# Nanobody design against an Opitutae acyl-CoA thioester hydrolase

Target, acyl-CoA thioester hydrolase from Opitutae (possibly a single domain): MIRSETDIRVRYAETDAMGFVHHANYLIWFELARIEMLDALDMPYQKMEEQGYLLPVLKAELNYKQAAYFDDRLKVFCYVKEKPKVRIVIEYEVFRGATMLCSGSTEHAFINREGQPVRPVKSVMESFAQAIDSN

Starting nanobody, numbered sequentially along the chain: QVQLVESGGGLVQAGDSLRLSCAASGRTSDLSALGWFRQAPGKERERVASIILSLDLIDYADSVKGRFTISRDNAKRTLYLQMNTLKPEDTAVYYCAALTRDDRLYWGQGTQVTVSS

This is the structural model for those sequences.
């Protein structure tokens, strides 16, 4: 499987007046982790978009376990366990030290510029498959 | 507008228990979180325990886990903090806090807890 790790330091803009992180910010952290994973695979969003592919989020699921607070030091893990076809599922875990704060997933489609579901070009599919098989 | 009044503080010996209460009045139907904070002399105010209503979660500072329990009684509009096995390090002014969904934070005036060895 593909496994990626991103460090996050919680900022004031992500917290409410009581100092805890609004639950919507986890989706932004998932996105940061996903971007870093794709960069590491040499498939950044910008490169795919230049080639005529978009990778919109179709579905997100989050399970909140404990709160995050201003200035928390978090690790966001990103996993791809199954080889993608027209869709890709990405799983996430958010930790503060040994404590899991949240788990979740996002499901994405590969679409063309006209909004139609497509299989990505062979080179992209092989990059995902190779990365999944090598781990 | 939310008004908060703490009670139940006092002077106790190490190992004792205390129960703090926070009576809420005013527009309490629009709350997103409730909590207890404390401030020791010369230190910044710190979170002790909170109820995050939007996520249905209760969270504690590491220093109080297993000793303190936050709870509430909606019918009485009262937030509680049960403090067991008190230590001198728990000495502080304890504040009740309420957060509204439009991100306005209200504080009580505080209640002193002093734990002697």
């Amino acid at each position: 499987m593909i496994r990626s790790e991103t460090d996050i330091r919680v900022r004031y803009a992500e917290t409410d007046a009581m100092g805890f992180v609004h639950h919507a910010n986890y989706l932004i952290w998932f996105e940061l982790a996903r971007i870093e994973m794709l960069d590491a695979l040499d498939m950044p969003y910008q490169k795919m978009e230049e080639q005529g592919y978009l990778l919109p989020v179709l579905k997100a699921e989050l399970n909140y376990k404990q709160a995050a607070y201003f200035d928390d030091r978090l690790k966001v893990f990103c996993y791809v366990k199954e080889k993608p076809k027209v869709r890709i599922v990405i799983e996430y875990e958010v930790f503060r030290g040994a404590t899991m704060l949240c788990s979740g997933s996002t499901e994405h489609a590969f679409i063309n510029r006209e909004g139609q579901p497509v299989r990505p070009v062979k080179s992209v599919m092989e990059s995902f498959a190779q990365a999944i098989d090598s781990n | 507008q939310v008004q908060l009044v703490e009670s139940g503080g006092g002077l106790v010996q190490a190992g004792d228990s205390l129960r703090l209460s926070c009576a809420a009045s005013g527009r309490t139907s629009d709350l997103s979180a409730l909590g207890w904070f404390r401030q020791a002399p010369g230190k910044e105010r710190e979170r002790v325990a909170s109820i995050i209503l939007s996520l249905d979660l209760i969270d504690y500072a590491d220093s109080v886990k297993g000793r303190f329990t936050i709870s509430r009684d909606n019918a009485k509009r009262t937030l509680y903090l049960q403090m067991n096995t008190l230590k001198p390090e728990d000495t502080a002014v304890y504040y009740c806090a309420a957060l509204t969904r439009d991100d306005r934070l209200y504080w009580g005036q505080g209640t002193q807890v002093t734990v002697s060895s």

All structures and outcomes here are computed, not measured, and each effect comes from comparing modelled interfaces.

## Around the target's M18 and Y69

The first design changes G to N at position 35, in CDR1, where the glycine only grazes the target's M18. Predicted affinity is lower than for the starting nanobody, which remains the parent. The model cannot place the variant with confidence. One possible reason is that a polar amide fits poorly in the space glycine leaves beside a nonpolar methionine.

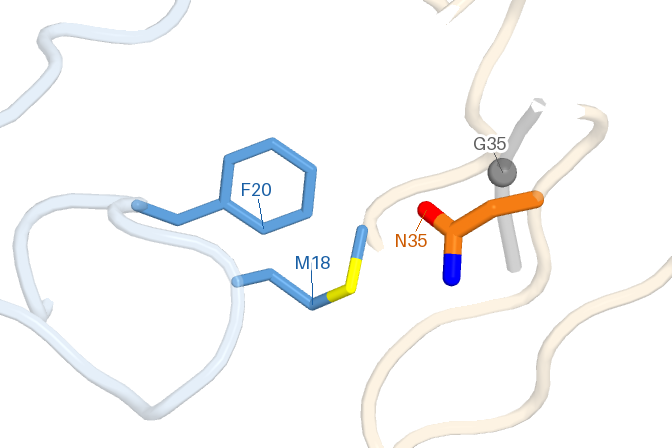
G to N at position 35 beside the target's M18 and F20, with the old side chain in gray, the new one in orange and target residues in blue. Each close-up shows one of several predicted models, with close polar atoms joined by dashes; the text follows the consensus of the predictions, so the two can differ.

Two CDR2 mutations come together next: S to T at position 54 and D to I at position 59. S54 has marginal contact with the target's H23, while D59 lies against the target's Y69 and hydrogen-bonds to it. By the model, this design is less likely to bind, and both mutations are dropped. No reliable pose emerges. An isoleucine side chain cannot hydrogen-bond to Y69, which may matter, but its effect cannot be separated from that of T54.

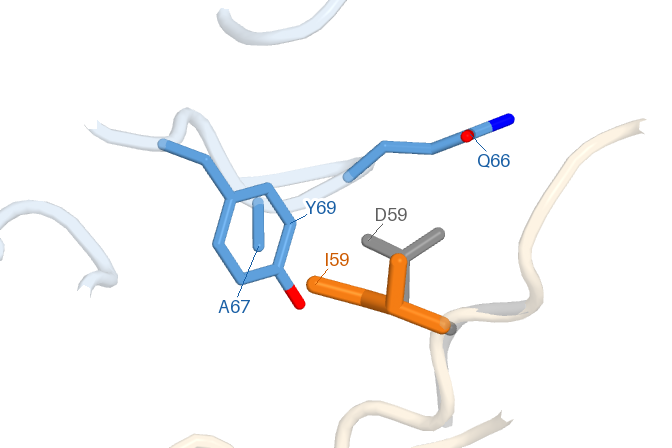
D to I at position 59, laid onto the parent's pose, with the target's Q66, A67 and Y69.

## The target's Y64 to Q66 stretch

In CDR2, L57 rests along the target's Y64, K65 and Q66. Changing L to G at position 57 gives a lower predicted affinity, so the parent stays. The binding pose becomes uncertain. Glycine removes the whole side chain and loosens the backbone, and either could unsettle this loop.

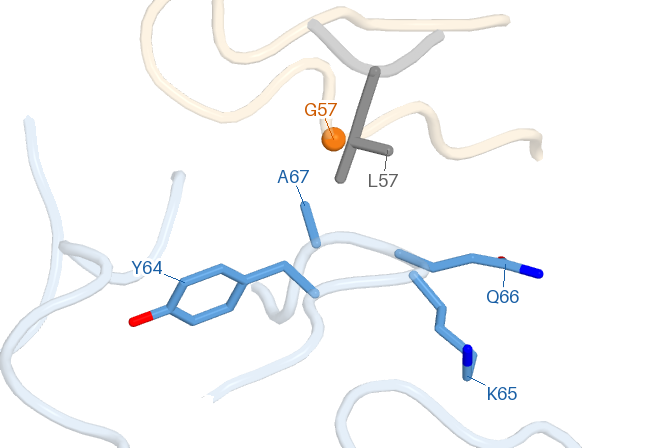
L to G at position 57, with the target's Y64, K65, Q66 and A67.

Another design tries L to A at position 57, replacing the same leucine against Y64, K65 and Q66. It too is less likely to bind, by the model, and is set aside. Again there is no dependable pose. Alanine lacks glycine's unusual flexibility, so lost nonpolar bulk is the simpler explanation for both results.

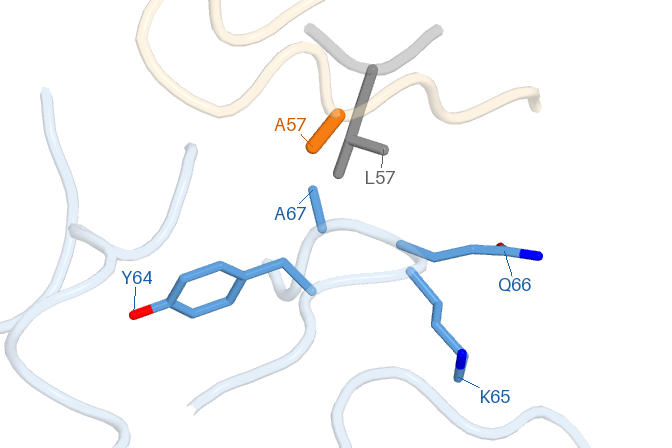
L to A at position 57, alongside target residues Y64 to A67.

## The target's D16 loop and H23 helix

The next mutation is L to I at position 99, in CDR3, where the leucine covers the target's D16, A17 and M18. Predicted affinity is lower, and the leucine is kept. The model finds no convincing placement for the variant. Isoleucine matches leucine in size and hydrophobicity but branches closer to the backbone, which suggests that shape matters here.

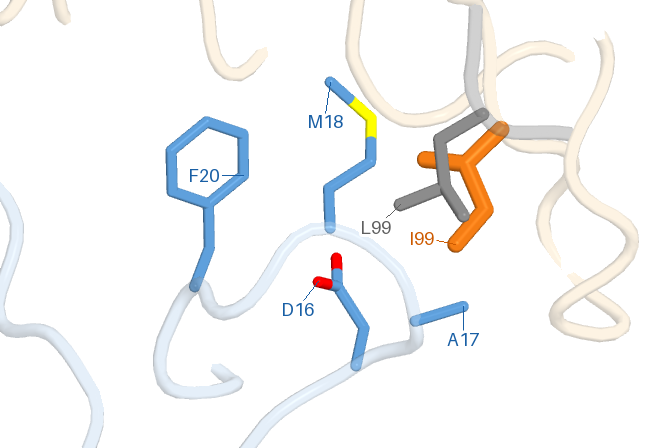
L to I at position 99, with the target's D16, A17, M18 and F20.

One design pairs S to V at position 50, in CDR2, with D to N at position 103, in CDR3. S50 only brushes the target's Y69. D103 touches the target's D16 and A17 and hydrogen-bonds to the A17 backbone, but its negative charge lies close to that of D16. Predicted affinity is higher, and this design becomes the parent.

V50 now packs against the target's M18, while N103 keeps the aspartate's contacts and backbone hydrogen bond without the charge. Added nonpolar packing and reduced repulsion are both plausible reasons. Neither mutation is tested alone, so the gain belongs to the pair.

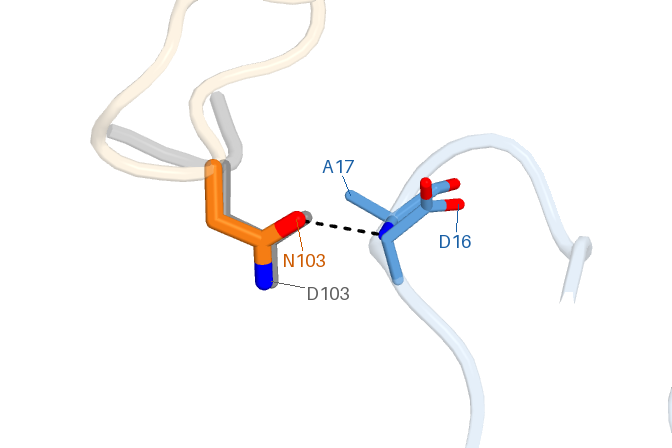
D to N at position 103, next to the target's D16 and A17.

In CDR2, L55 sits against the target's H23, in a helix, and Y64, in a strand. With L to M at position 55, the model finds the nanobody more likely to bind, and the mutation is carried forward. M55 keeps those contacts and also reaches the target's Y26. Its longer, unbranched side chain probably settles further in among the aromatic rings, which are favorable partners for methionine's sulfur.

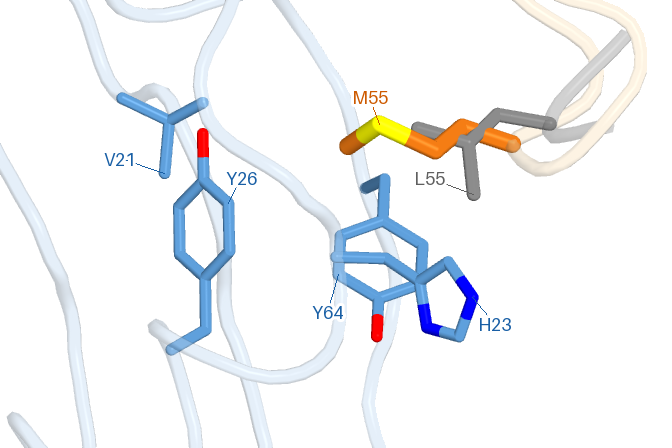
L to M at position 55, with the target's V21, H23, Y26 and Y64.

The following design makes two CDR3 mutations, A to P at position 97 and L to D at position 99. A97 scarcely meets the target's M18, whereas L99 in this parent spans the target's D16, A17, M18 and F20. The pair has a lower predicted affinity and is not kept.

P97 does pack against M18, but D99 retains only M18 from the leucine's patch and brings a negative charge near D16. The nanobody's N103 also loses contact with D16. Poorer packing and repulsion could explain the result, though proline's constraint on the backbone may contribute too.

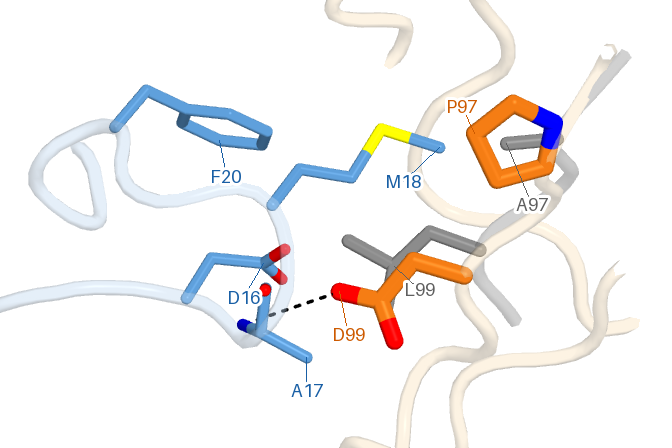
L to D at position 99 and A to P at position 97, with the target's D16, A17, M18 and F20.

N103 touches the target's D16 and A17 and holds the hydrogen bond to the A17 backbone. Changing N to W at position 103 leaves the design less likely to bind, by the model, so the asparagine stays. The tryptophan gives up those interactions and lies against the target's H22 instead. Its ring seems too large for the original site, and the new contact apparently does not compensate.

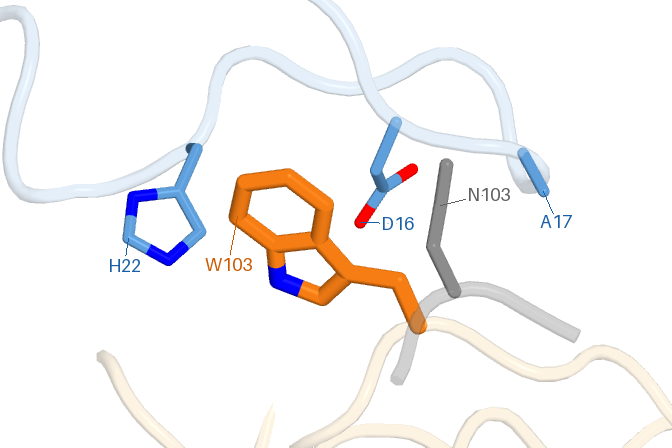
N to W at position 103, with the target's D16, A17 and H22.

## The target's F20 and the contacts on either side

In CDR1, the mutation A to E at position 33 replaces an alanine that touches the target's M18 and F20. Predicted affinity is higher, making this the new parent.

E33 keeps M18, loses F20 and puts a negative charge near the target's D16, so its own contacts do not explain the gain. Elsewhere, the nanobody's R47, V50 and D59 all come into contact with F20, while L99 lets go of it. The benefit may lie in this rearrangement around the phenylalanine ring.

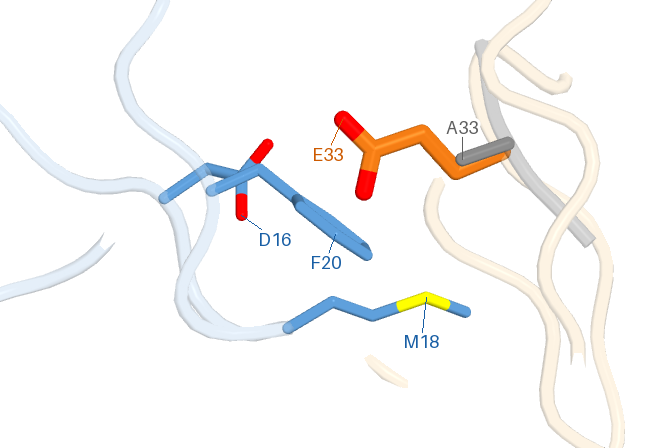
A to E at position 33, with the target's D16, M18 and F20.

The next design combines E to A at position 33 with M to I at position 55. In the parent, E33 touches the target's M18 and sits near D16, and M55 contacts the target's H23, Y26 and Y64. The model rates the variant less likely to bind, and the parent is retained.

A33 and L99 regain F20, but the nanobody's R47 and V50 lose it. I55 touches H23 and Y64 without reaching Y26. The nanobody's L57 slips off Y64, and both it and D59 pick up the target's A67. Undoing the earlier gain at position 33 and shortening the reach at position 55 could each contribute.

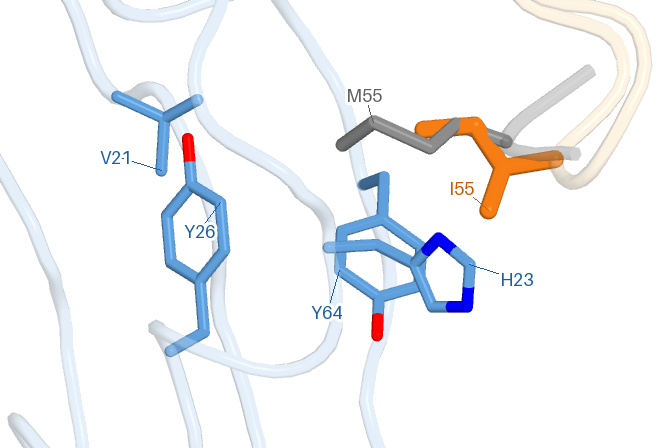
M to I at position 55, with the target's V21, H23, Y26 and Y64.

Another pair is I to T at position 52, in CDR2, and L to Y at position 99. I52 rests on the target's F20, and L99 on its D16, A17 and M18. Predicted affinity is much lower, and neither mutation is kept. The model yields no trustworthy pose. Threonine offers F20 less nonpolar surface, and tyrosine may crowd a site that suits leucine, but the loss cannot be assigned to either one.

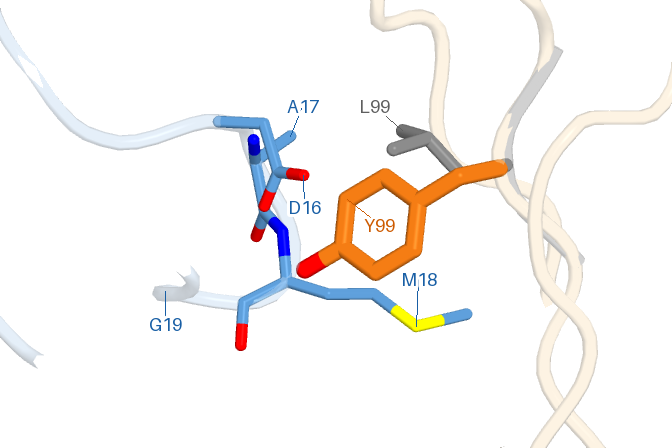
L to Y at position 99, laid onto the parent's pose, with the target's D16, A17, M18 and G19.

## CDR2 along the target's Y64

The mutation L to N at position 57 again replaces the leucine lying along the target's Y64, K65 and Q66. By the model, this design is far less likely to bind, and the parent stands. N57 loses Y64 and only skims K65, Q66 and A67. Asparagine is close to leucine in shape but polar, so the site appears to need hydrophobic character as well as bulk.

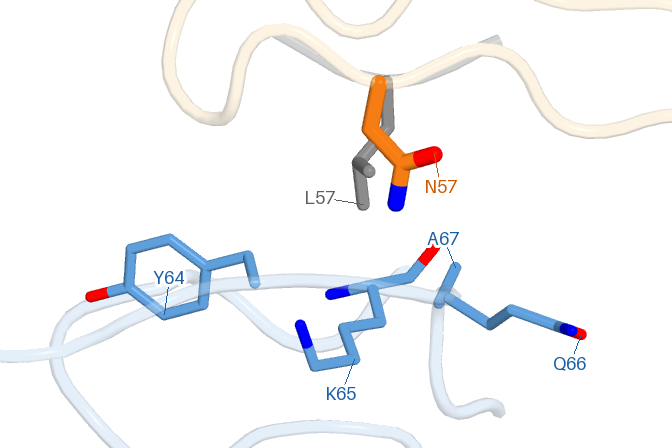
L to N at position 57, with the target's Y64, K65, Q66 and A67.

A further design changes M to L at position 55 and L to I at position 57. M55 contacts the target's H23, Y26 and Y64, and L57 its Y64, K65 and Q66. Predicted affinity comes out lower, so the pair is dropped. I57 keeps the leucine's contacts, while L55 no longer reaches Y26. That fits the earlier preference for methionine at position 55, although a cost from isoleucine cannot be excluded.

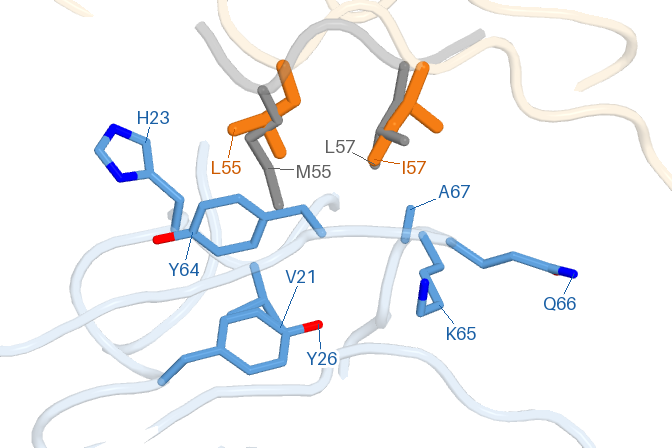
L to I at position 57 and M to L at position 55, with target residues including H23, Y26, Y64, K65 and Q66.

With L to D at position 57, the leucine against the target's Y64, K65 and Q66 gives way to an acid. The result is a much lower predicted affinity, and the parent is unchanged. No pose is modelled with confidence. Although K65 might look like a salt-bridge partner, the variants at this position suggest that the leucine serves as a nonpolar cover for this stretch, which aspartate cannot provide.

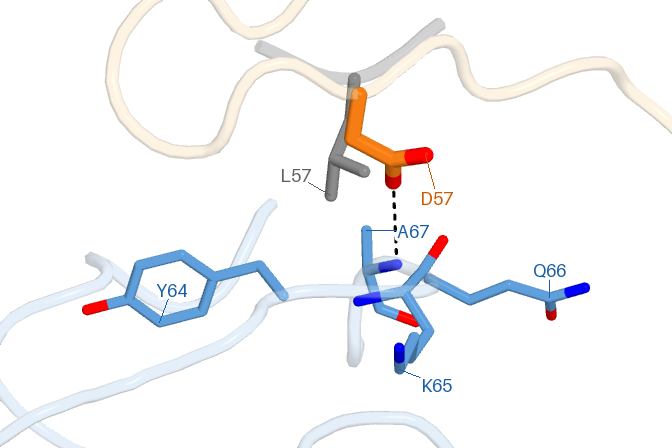
L to D at position 57, beside the target's Y64, K65, Q66 and A67.

## The interface as a whole

The best design carries A to E at position 33, S to V at position 50, L to M at position 55 and D to N at position 103. Its predicted affinity is much higher than the starting nanobody's, though the modelled interface is only moderately confident.

Final sequence: QVQLVESGGGLVQAGDSLRLSCAASGRTSDLSELGWFRQAPGKERERVAVIILSMDLIDYADSVKGRFTISRDNAKRTLYLQMNTLKPEDTAVYYCAALTRDNRLYWGQGTQVTVSS

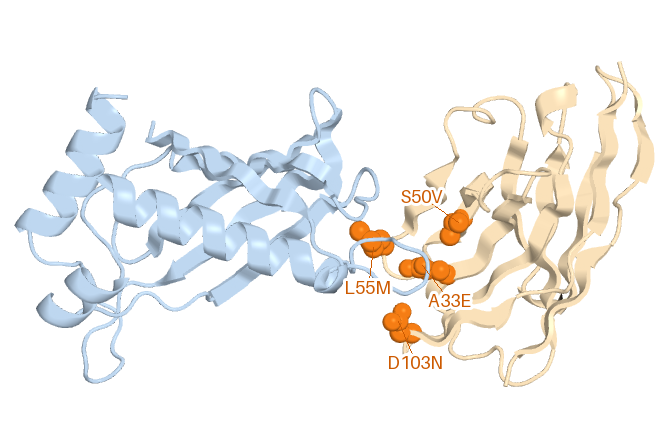
The final complex, with the target in pale blue, the nanobody in pale orange and the side chains that differ from the start as orange spheres.

The predictions favor a largely nonpolar surface around the target's M18 and F20. The nanobody's E33, F37, V50, L99 and L105 meet M18, while R47, V50, I52 and D59 meet F20. R47 and D59 also contact the target's Y69, with D59 supplying a hydrogen bond. In CDR2, the model prefers the long, flexible M55, which reaches the target's Y26 as well as H23 and Y64, and a bulky hydrophobic residue at position 57, where leucine does best.

Against the target's D16 and A17, the predictions favor leucine at position 99 and a compact side chain at position 103 that hydrogen-bonds to the A17 backbone. Asparagine does this without a charge, though its benefit is seen only together with V50. Negative charge near D16 is not always a liability, since glutamate is preferred to alanine at position 33, possibly through the repacking around F20.

The predictions argue against small, polar or acidic residues at position 57, asparagine in place of G35, tryptophan at position 103 and even the conservative isoleucine at position 99. Replacements for I52 and D59, and aspartate or tyrosine at position 99, appear only in unfavorable pairs, so the evidence against each is weaker.